Biochemist: A lysine on a target loop, held between antibody glutamates, stands out at this site. The target is a Thoeris anti-defense 2-like domain-containing protein from Selenomonadaceae, and the binder is an antibody Fv, numbered sequentially along each chain.

Target: MTFGDALELAKAGKILRRKGWLEGDRLICNYTNDMQPFLEVSYEDKEPIPYFAGNPDLFASDWEVVNAV

Starting Fv: VH: QVELVQSGAEVKKPGESLKISCKGSGYTPGRHVDGWVRQAPGKGLEWMGEILMSLDYTEYSPSFQGQVTISADKSISTAYLQWSSLKASDTAMYYCARRKVLRPYLDYWGQGTLVTVSS VL: DIALTQPASVSGSPGQSITISCTGTSSYVGSKNNVSWYQQHPGKAPKLMIYEVSKRPSGVSNRFSGSKSGNTASLTISGLQAEDEADYYCSSYVQYLSRFVFGGGTKLTVL

The predicted pose of the binder on its target:
């Protein structure tokens, strides 16, 4: 799927990745203490950090939902 | 005013198929997530799953995966819950419940559809 | 499995305050500010009373308040009235499981 569709799914509470990402890499929509939405990414199941989309991700079409475990 | 109107009560026999509906109205078109909640007689609320109509994406509770089908027709703002073969244990009240994207709480509820499955 | 545990019943007299608890079976329940509470009168659809732990929708009395500590969320009803007699459900959205979970429900009786 496109980044636009992936973003809508993330806003709906789904877990996203690109097909080429390493296992355990994921993108989620999270919230600040006052409930402002933001995107965060975790790499290899490490502590999440703020996500900053670059052009490679913005124009990618290999986004997919990660099944929850 | 946002309003969710469900289809009427159903009396069915085991093995019959059924499709119930939930139509939304009274809001500006936007990204909403439509959920289904079961309540068996005298029992609590059980989240069955939800659909994001804009992308035709469904999520099921593990307890209901493969037991029901959630679908939608976004052109008429209507979500559906469907059984291919009803069981007596499917006798329950079924609520549709809607949330906005980005909001993890159910702020709009339909009136409920009572489904009775008996011999 | 994620489970939300509520007492089966609570009771109080008119004018008293009562608290209904909602405790998770893991540290994920009550994580983030995504706990909600629903009131259900017999034969009626549930109604959202509290969202995001402690916020009230428009039209909900300030006698209803919510809080969270650790894995336990609480609904407090002050100045108890006969119309508060209903079933109460907590719910949480578990983001890493992409689904809602409801508590088992609490029957409130006003004596």
């Amino acid at each position: 799927m496109t980044f636009g569709d992936a973003l809508e799914l993330a806003k709906a509470g789904k877990i996203l990745r690109r097909k080429g990402w390493l296992e355990g890499d994921r993108l989620i929509c999270n919230y600040t203490n006052d409930m402002q939405p933001f995107l965060e990414v975790s790499y290899e199941d490490k502590e999440p950090i703020p996500y900053f989309a670059g052009n490679p991700d913005l124009f990618a079409s290999d986004w997919e939902v990660v099944n929850a475990v | 005013q946002v309003e969710l109107v469900q289809s009427g009560a159903e009396v069915k026999k085991p093995g019959e198929s059924l499709k119930i509906s939930c139509k939304g109205s009274g809001y500006t078109p936007g990204r909403h997530v439509d959920g289904w909640v079961r309540q068996a007689p005298g029992k609590g609320l059980e989240w069955m799953g939800e659909i994001l109509m804009s992308l035709d994406y469904t999520e099921y509770s593990p307890s209901f995966q493969g037991q029901v089908t959630i679908s939608a027709d976004k052109s008429i703002s209507t979500a559906y819950l469907q059984w291919s073969s009803l069981k007596a244990s499917d006798t329950a009240m079924y609520y549709c419940a809607r949330r906005k994207v980005l909001r993890p709480y159910l702020d709009y509820w339909g009136q409920g559809t009572l489904v009775t499955v008996s011999s | 499995d994620i489970a939300l545990t509520q007492p089966a019943s609570v009771s109080g007299s008119p004018g008293q305050s009562i608290t209904i608890s909602c405790t998770g079976t893991s540290s994920y329940v009550g994580s983030k500010n995504n706990v909600s509470w629903y009131q259900q009168h017999p034969g009626k659809a549930p109604k959202l009373m509290i969202y995001e732990v402690s916020k009230r929708p428009s039209g909900v009395s300030n006698r209803f308040s919510g809080s969270k500590s650790g894995n336990t969320a609480s609904l407090t009803i002050s100045g108890l009235q006969a119309e508060d007699e209903a079933d109460y459900y907590c719910s949480s959205y578990v983001q890493y499981l992409s689904r809602f979970v409801f508590g088992g429900g609490t029957k409130l009786t006003v004596l």

How do they meet?

Structural biologist: Every structure here is a computed model, and every outcome a prediction from such models, not a measurement. That lysine, target Lys14, forms salt bridges with VH Glu50 and Glu59. VH covers the helix leading up to it, VL hydrogen-bonds to target Gly13, and both chains reach the stretch around target Tyr31 and Met35. Each mutant is compared with the parent, the best design so far.

Biochemist: What does VH arginine 103 to proline do?

Structural biologist: It is predicted to be neutral, so the parent stays. This CDR-H3 arginine only grazes target Tyr31, whereas proline packs against Tyr31 and Met35, and VH Pro104 also settles against Tyr31. However, VH Leu102 loses its backbone hydrogen bond to target Tyr31, and VL Gln95 its bond to the target Cys29 backbone. The gains and losses may cancel.

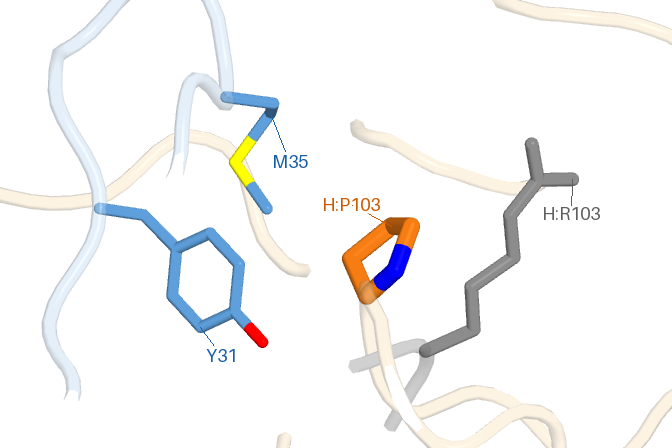
VH arginine 103 to proline, with the old side chain gray, the new one orange, and target Tyr31 and Met35 blue. Each close-up shows one of several predicted models, with close polar atoms joined by dashes; the text follows the consensus of the predictions, so the two can differ.

Biochemist: And next door, VH leucine 102 to tryptophan?

Structural biologist: That is predicted to be deleterious. Leucine lies against target Lys11 and Pro37 while its backbone bonds to Tyr31. The mutant cannot be placed reliably, so excess bulk is only a guess at the cause.

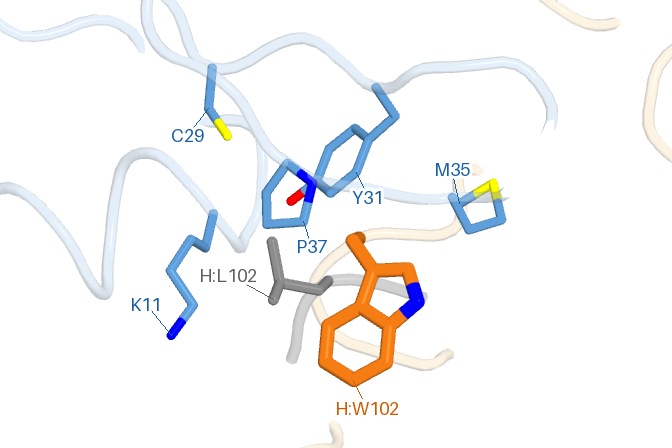
VH leucine 102 to tryptophan, near target Lys11, Tyr31 and Pro37.

Biochemist: What about VH valine 101 to leucine with VL tyrosine 96 to serine?

Structural biologist: The pair is predicted to be beneficial and becomes the parent. Leucine keeps valine's packing against target Lys11 and Ala12 and extends to Glu8. In CDR-L3, tyrosine skims target Ile15, Ala68 and Val69, and serine only Ile15. VL Tyr93 gains a hydrogen bond to target Lys14, VL Gln95 switches its bond from the backbone of target Cys29 to that of Gly13, and VL Ser98 loses its own bond there. Fuller coverage of the helix plausibly helps, but neither mutation appears alone.

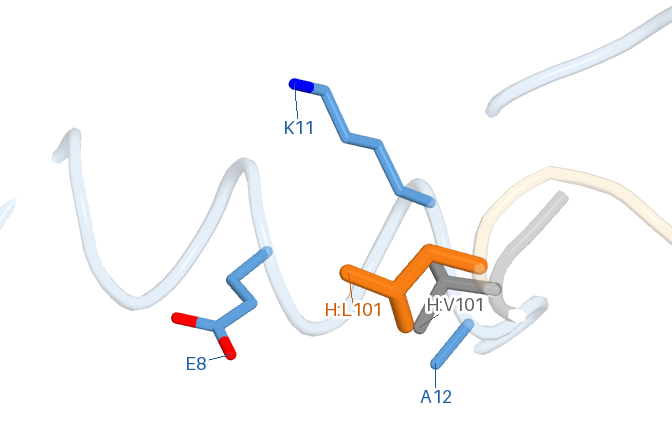
VH valine 101 to leucine, beside target Glu8, Lys11 and Ala12.

Biochemist: How does VL glutamine 95 to methionine fare?

Structural biologist: It is predicted to be deleterious. Glutamine bonds to the target Gly13 backbone and packs against Gly13 and Ile28. Methionine has no amide and lies against target Asn30 and Tyr31 instead. VL Ser98 recovers its bond to target Gly13, apparently without making up the loss.

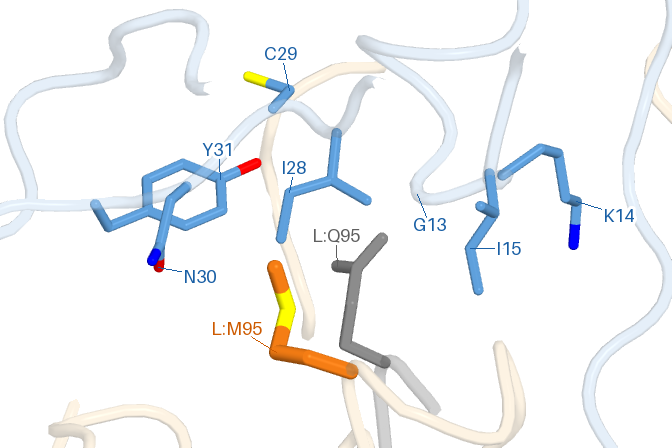
VL glutamine 95 to methionine, with target Gly13, Ile28, Asn30 and Tyr31.

Biochemist: And VH arginine 99 to valine, together with VL serine 98 to aspartate?

Structural biologist: This mutant is predicted to be deleterious. Aspartate turns serine's faint contact into packing against target Gly13 and a salt bridge with Lys14, and valine removes a positive charge near that lysine. But valine makes no lasting contact, giving up arginine's hydrogen bond to the target Ala12 backbone. VH Leu102 also loses backbone bonds to target Lys11 and Tyr31, although VH Pro104 gains packing. Those bonds may matter more than the improved charge pairing.

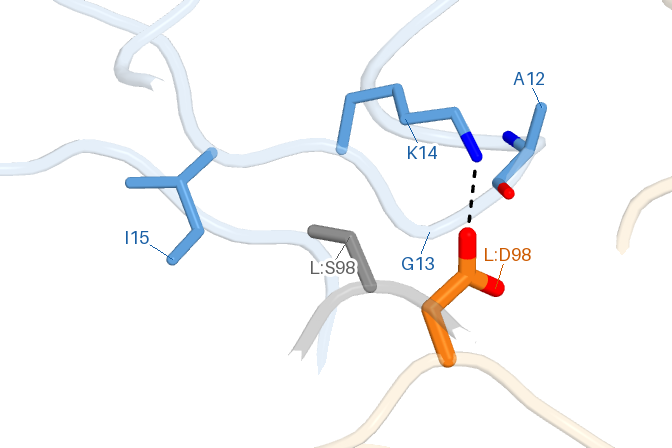
VL serine 98 to aspartate, beside target Gly13 and Lys14.

Biochemist: What happens with VH leucine 52 to tryptophan?

Structural biologist: The mutation is predicted to be strongly deleterious. This CDR-H2 leucine rests on target Glu8 and Leu9. No dependable arrangement emerges for the mutant; perhaps an indole ring has no room against the helix.

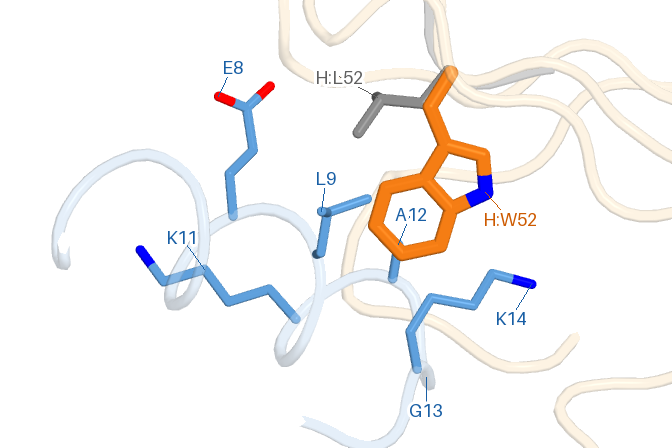
VH leucine 52 to tryptophan, overlaid on the parent's pose near target Glu8, Leu9 and Ala12.

Biochemist: What of VH proline 104 to arginine with VL lysine 32 to glutamine?

Structural biologist: Together they are predicted to be beneficial, and both carry forward. Proline only brushes target Tyr31 and Met35. Arginine, long and rich in hydrogen-bond donors, packs against target Tyr31 and bonds to both that residue and the Lys11 backbone. In CDR-L1, glutamine gives up lysine's bond to target Asn30 and finds no stable partner. Other losses include VH Leu52's packing against target Leu9 and VH Leu102's backbone bond to target Lys11. Arginine's new contacts could outweigh these, though the credit belongs to the pair.

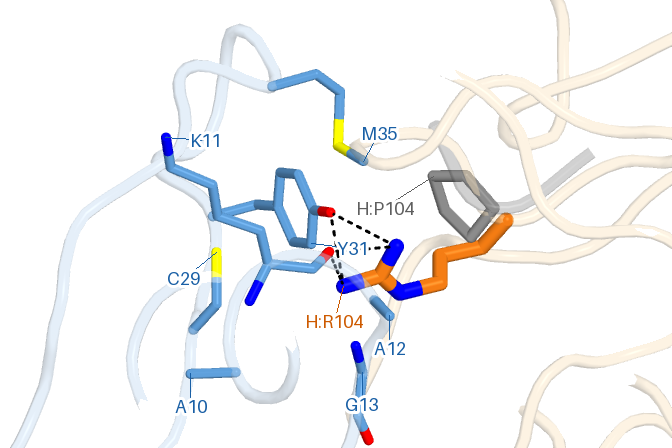
VH proline 104 to arginine, with target Lys11, Tyr31 and Met35.

Biochemist: Then VH arginine 104 to isoleucine with VL glutamine 95 to leucine?

Structural biologist: That combination is predicted to be deleterious. Isoleucine still packs against target Tyr31 but cannot make arginine's hydrogen bonds. Leucine leaves target Gly13 and Ile28 for Asn30. The VH Leu52 and Leu102 contacts just mentioned return, yet greasy side chains seem a poor substitute for donors at one or both positions.

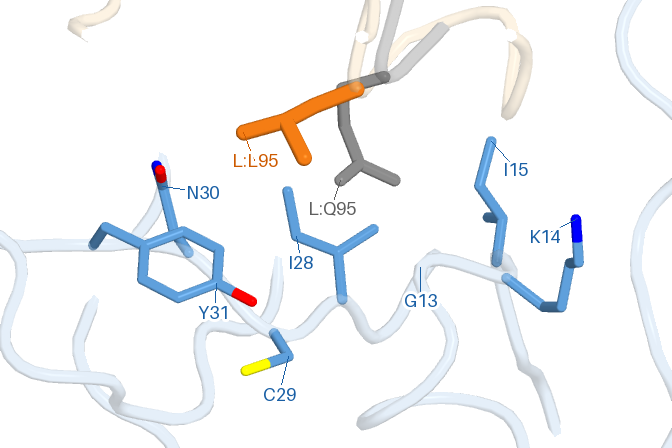
VL glutamine 95 to leucine, near target Gly13, Ile28 and Asn30.

Biochemist: How about VH serine 54 to asparagine plus VH leucine 102 to aspartate?

Structural biologist: They are predicted to be deleterious together. Serine hydrogen-bonds to target Glu8, while asparagine holds no consistent contact. Aspartate keeps the backbone bond to target Tyr31 but loses leucine's packing against Lys11 and Pro37, as might be expected of a short, charged side chain. Either loss could be responsible.

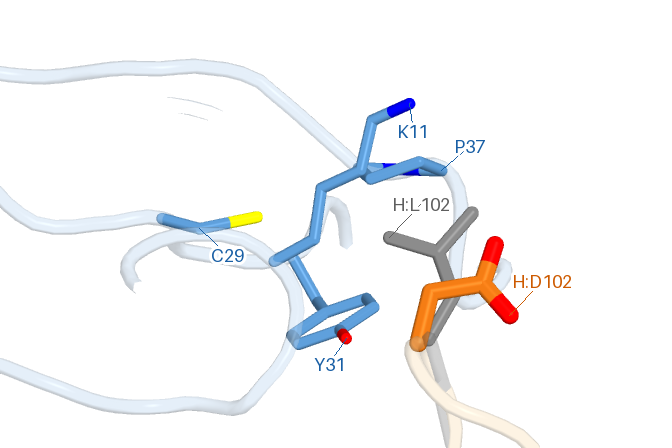
VH leucine 102 to aspartate, with target Lys11, Tyr31 and Pro37.

Biochemist: And VH valine 33 to isoleucine?

Structural biologist: It is predicted to be neutral, and the parent keeps valine. The extra carbon turns a glancing CDR-H1 contact with target Ala12 into packing, apparently too small a gain to matter.

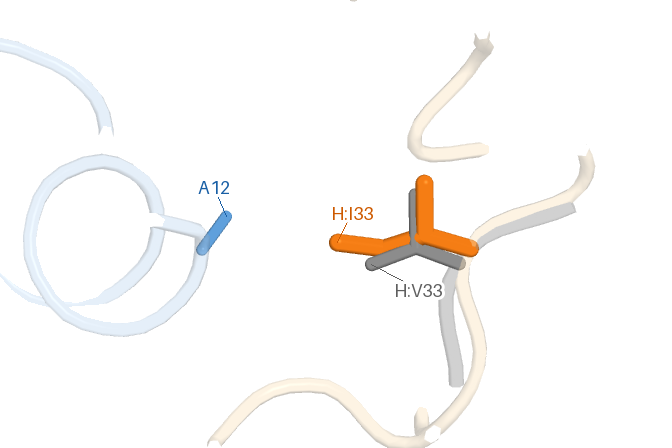
VH valine 33 to isoleucine, beside target Ala12.

Biochemist: What does VL tyrosine 93 to leucine do?

Structural biologist: This one is predicted to be deleterious. Tyrosine lies against target Gly13 and hydrogen-bonds to its backbone, which is accessible because glycine has no side chain. Leucine, shorter and without a hydroxyl, scarcely reaches target Ala12. VL Gln95 also loses its bond to target Gly13, suggesting that the tyrosine supports its neighbour.

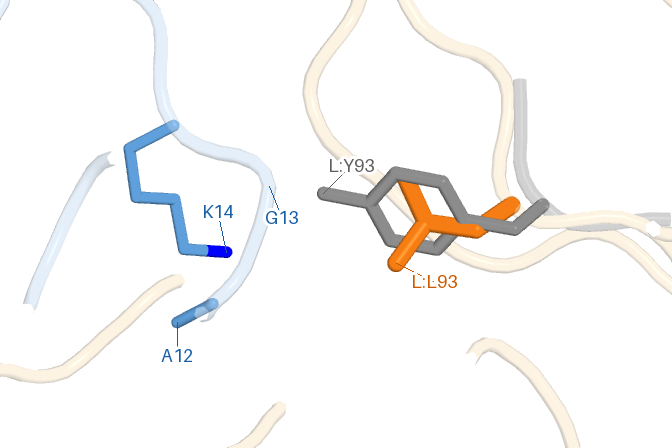
VL tyrosine 93 to leucine, with target Ala12, Gly13 and Lys14.

Biochemist: And VL leucine 97 to alanine?

Structural biologist: Alanine is predicted to be beneficial, giving a new parent. Both side chains merely skim target Ala68 and Val69, so the contacts do not explain the gain.

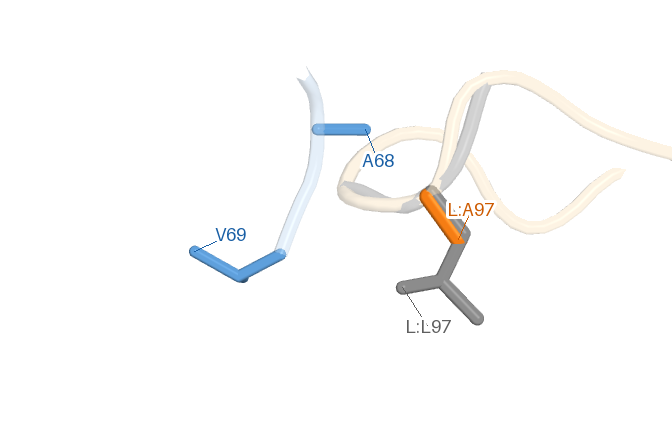
VL leucine 97 to alanine, near target Ala68 and Val69.

Biochemist: What about VH tyrosine 57 to phenylalanine with VH arginine 104 to leucine?

Structural biologist: The pair is predicted to be deleterious. Phenylalanine preserves the packing against target Leu9, Lys14 and Val65. Leucine stays against target Tyr31 but lacks arginine's bonds to it and to the Lys11 backbone, although VH Leu102 regains a backbone bond to that lysine. This echoes the isoleucine mutant at VH 104 and points to the lost arginine, without excluding a role for the tyrosine hydroxyl.

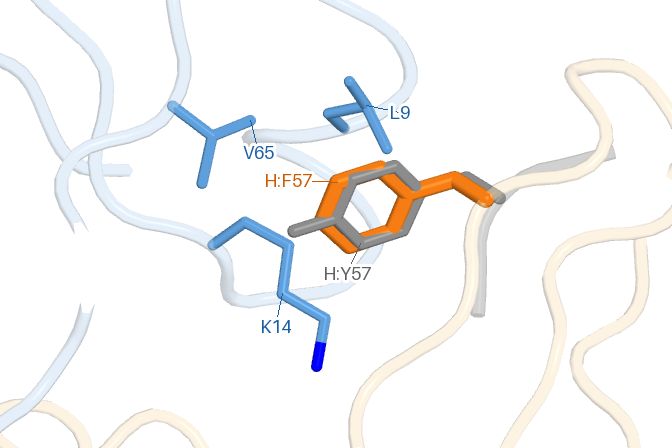
VH tyrosine 57 to phenylalanine, with target Leu9, Lys14 and Val65.

Biochemist: How does VH leucine 55 to tyrosine fare?

Structural biologist: It is predicted to be strongly deleterious. Leucine spans target Asp5, Glu8 and Leu9, whereas tyrosine misses Leu9. VH Leu52, Ser54 and Leu101 all lose their contacts with target Glu8, while some packing appears at target Ala12 and Met35. The larger ring probably changes how the helix sits against VH.

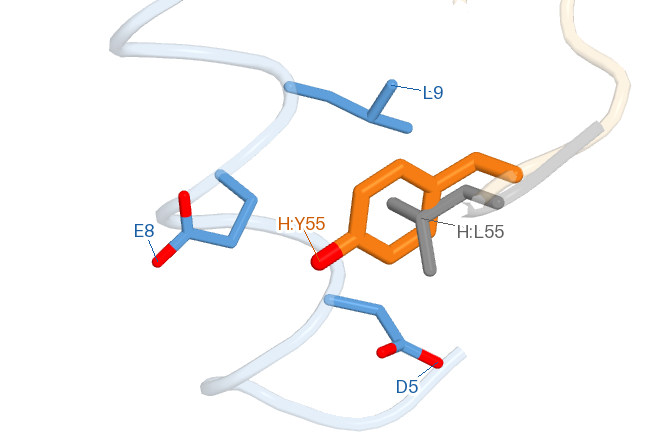
VH leucine 55 to tyrosine, beside target Asp5, Glu8 and Leu9.

Biochemist: And VH leucine 102 to serine with VL serine 96 to tryptophan?

Structural biologist: This mutant is predicted to be strongly deleterious as well. Serine touches target Tyr31 but forfeits the backbone bond to it and leucine's packing against Lys11 and Pro37. Tryptophan, like the serine it replaces, hardly meets target Ile15 and Val69. VH Arg104 loses its bond to target Tyr31, and VH Leu52 and Ser54 their contacts with target Glu8. Removing leucine may loosen the surrounding interface, though tryptophan could contribute.

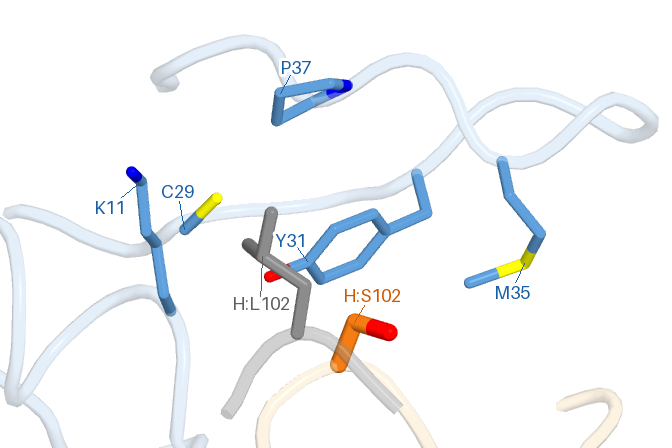
VH leucine 102 to serine, with target Lys11, Tyr31 and Pro37.

Biochemist: Which design comes out best overall?

Structural biologist: The one combining VH valine 101 to leucine and proline 104 to arginine with VL lysine 32 to glutamine, tyrosine 96 to serine and leucine 97 to alanine. Relative to the start, this set is predicted to be strongly beneficial, and its interface is modelled with confidence.

Final Fv: VH: QVELVQSGAEVKKPGESLKISCKGSGYTPGRHVDGWVRQAPGKGLEWMGEILMSLDYTEYSPSFQGQVTISADKSISTAYLQWSSLKASDTAMYYCARRKLLRRYLDYWGQGTLVTVSS VL: DIALTQPASVSGSPGQSITISCTGTSSYVGSQNNVSWYQQHPGKAPKLMIYEVSKRPSGVSNRFSGSKSGNTASLTISGLQAEDEADYYCSSYVQSASRFVFGGGTKLTVL

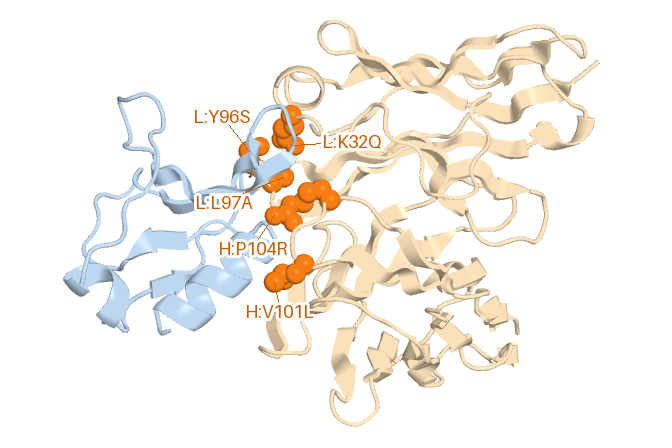
The whole final complex, with the target pale blue, the binder pale orange, and side chains that differ from the start as orange spheres.

Biochemist: So what does this target want from a binder?

Structural biologist: The predictions favor leucines along the target helix, at VH 52, 55, 101 and 102, with VH Tyr57 covering target Leu9 and Val65. Target Glu8 pairs with VH Arg31 and Ser54, and target Lys14 with VH Glu50 and Glu59, though no mutant probes those charged partners. Hydrogen-bond donors are favored where they reach the target backbone from Lys11 to Gly13: VH Arg99 and Arg104, and VL Tyr93 and Gln95. The evidence for these arginines comes only from paired mutations. Small residues appear to suit the peripheral VL 96 and 97.

The models argue against large aromatics at VH 52, 55 and 102, probably against short polar residues at VH 102, and against trading those donors for hydrophobic side chains.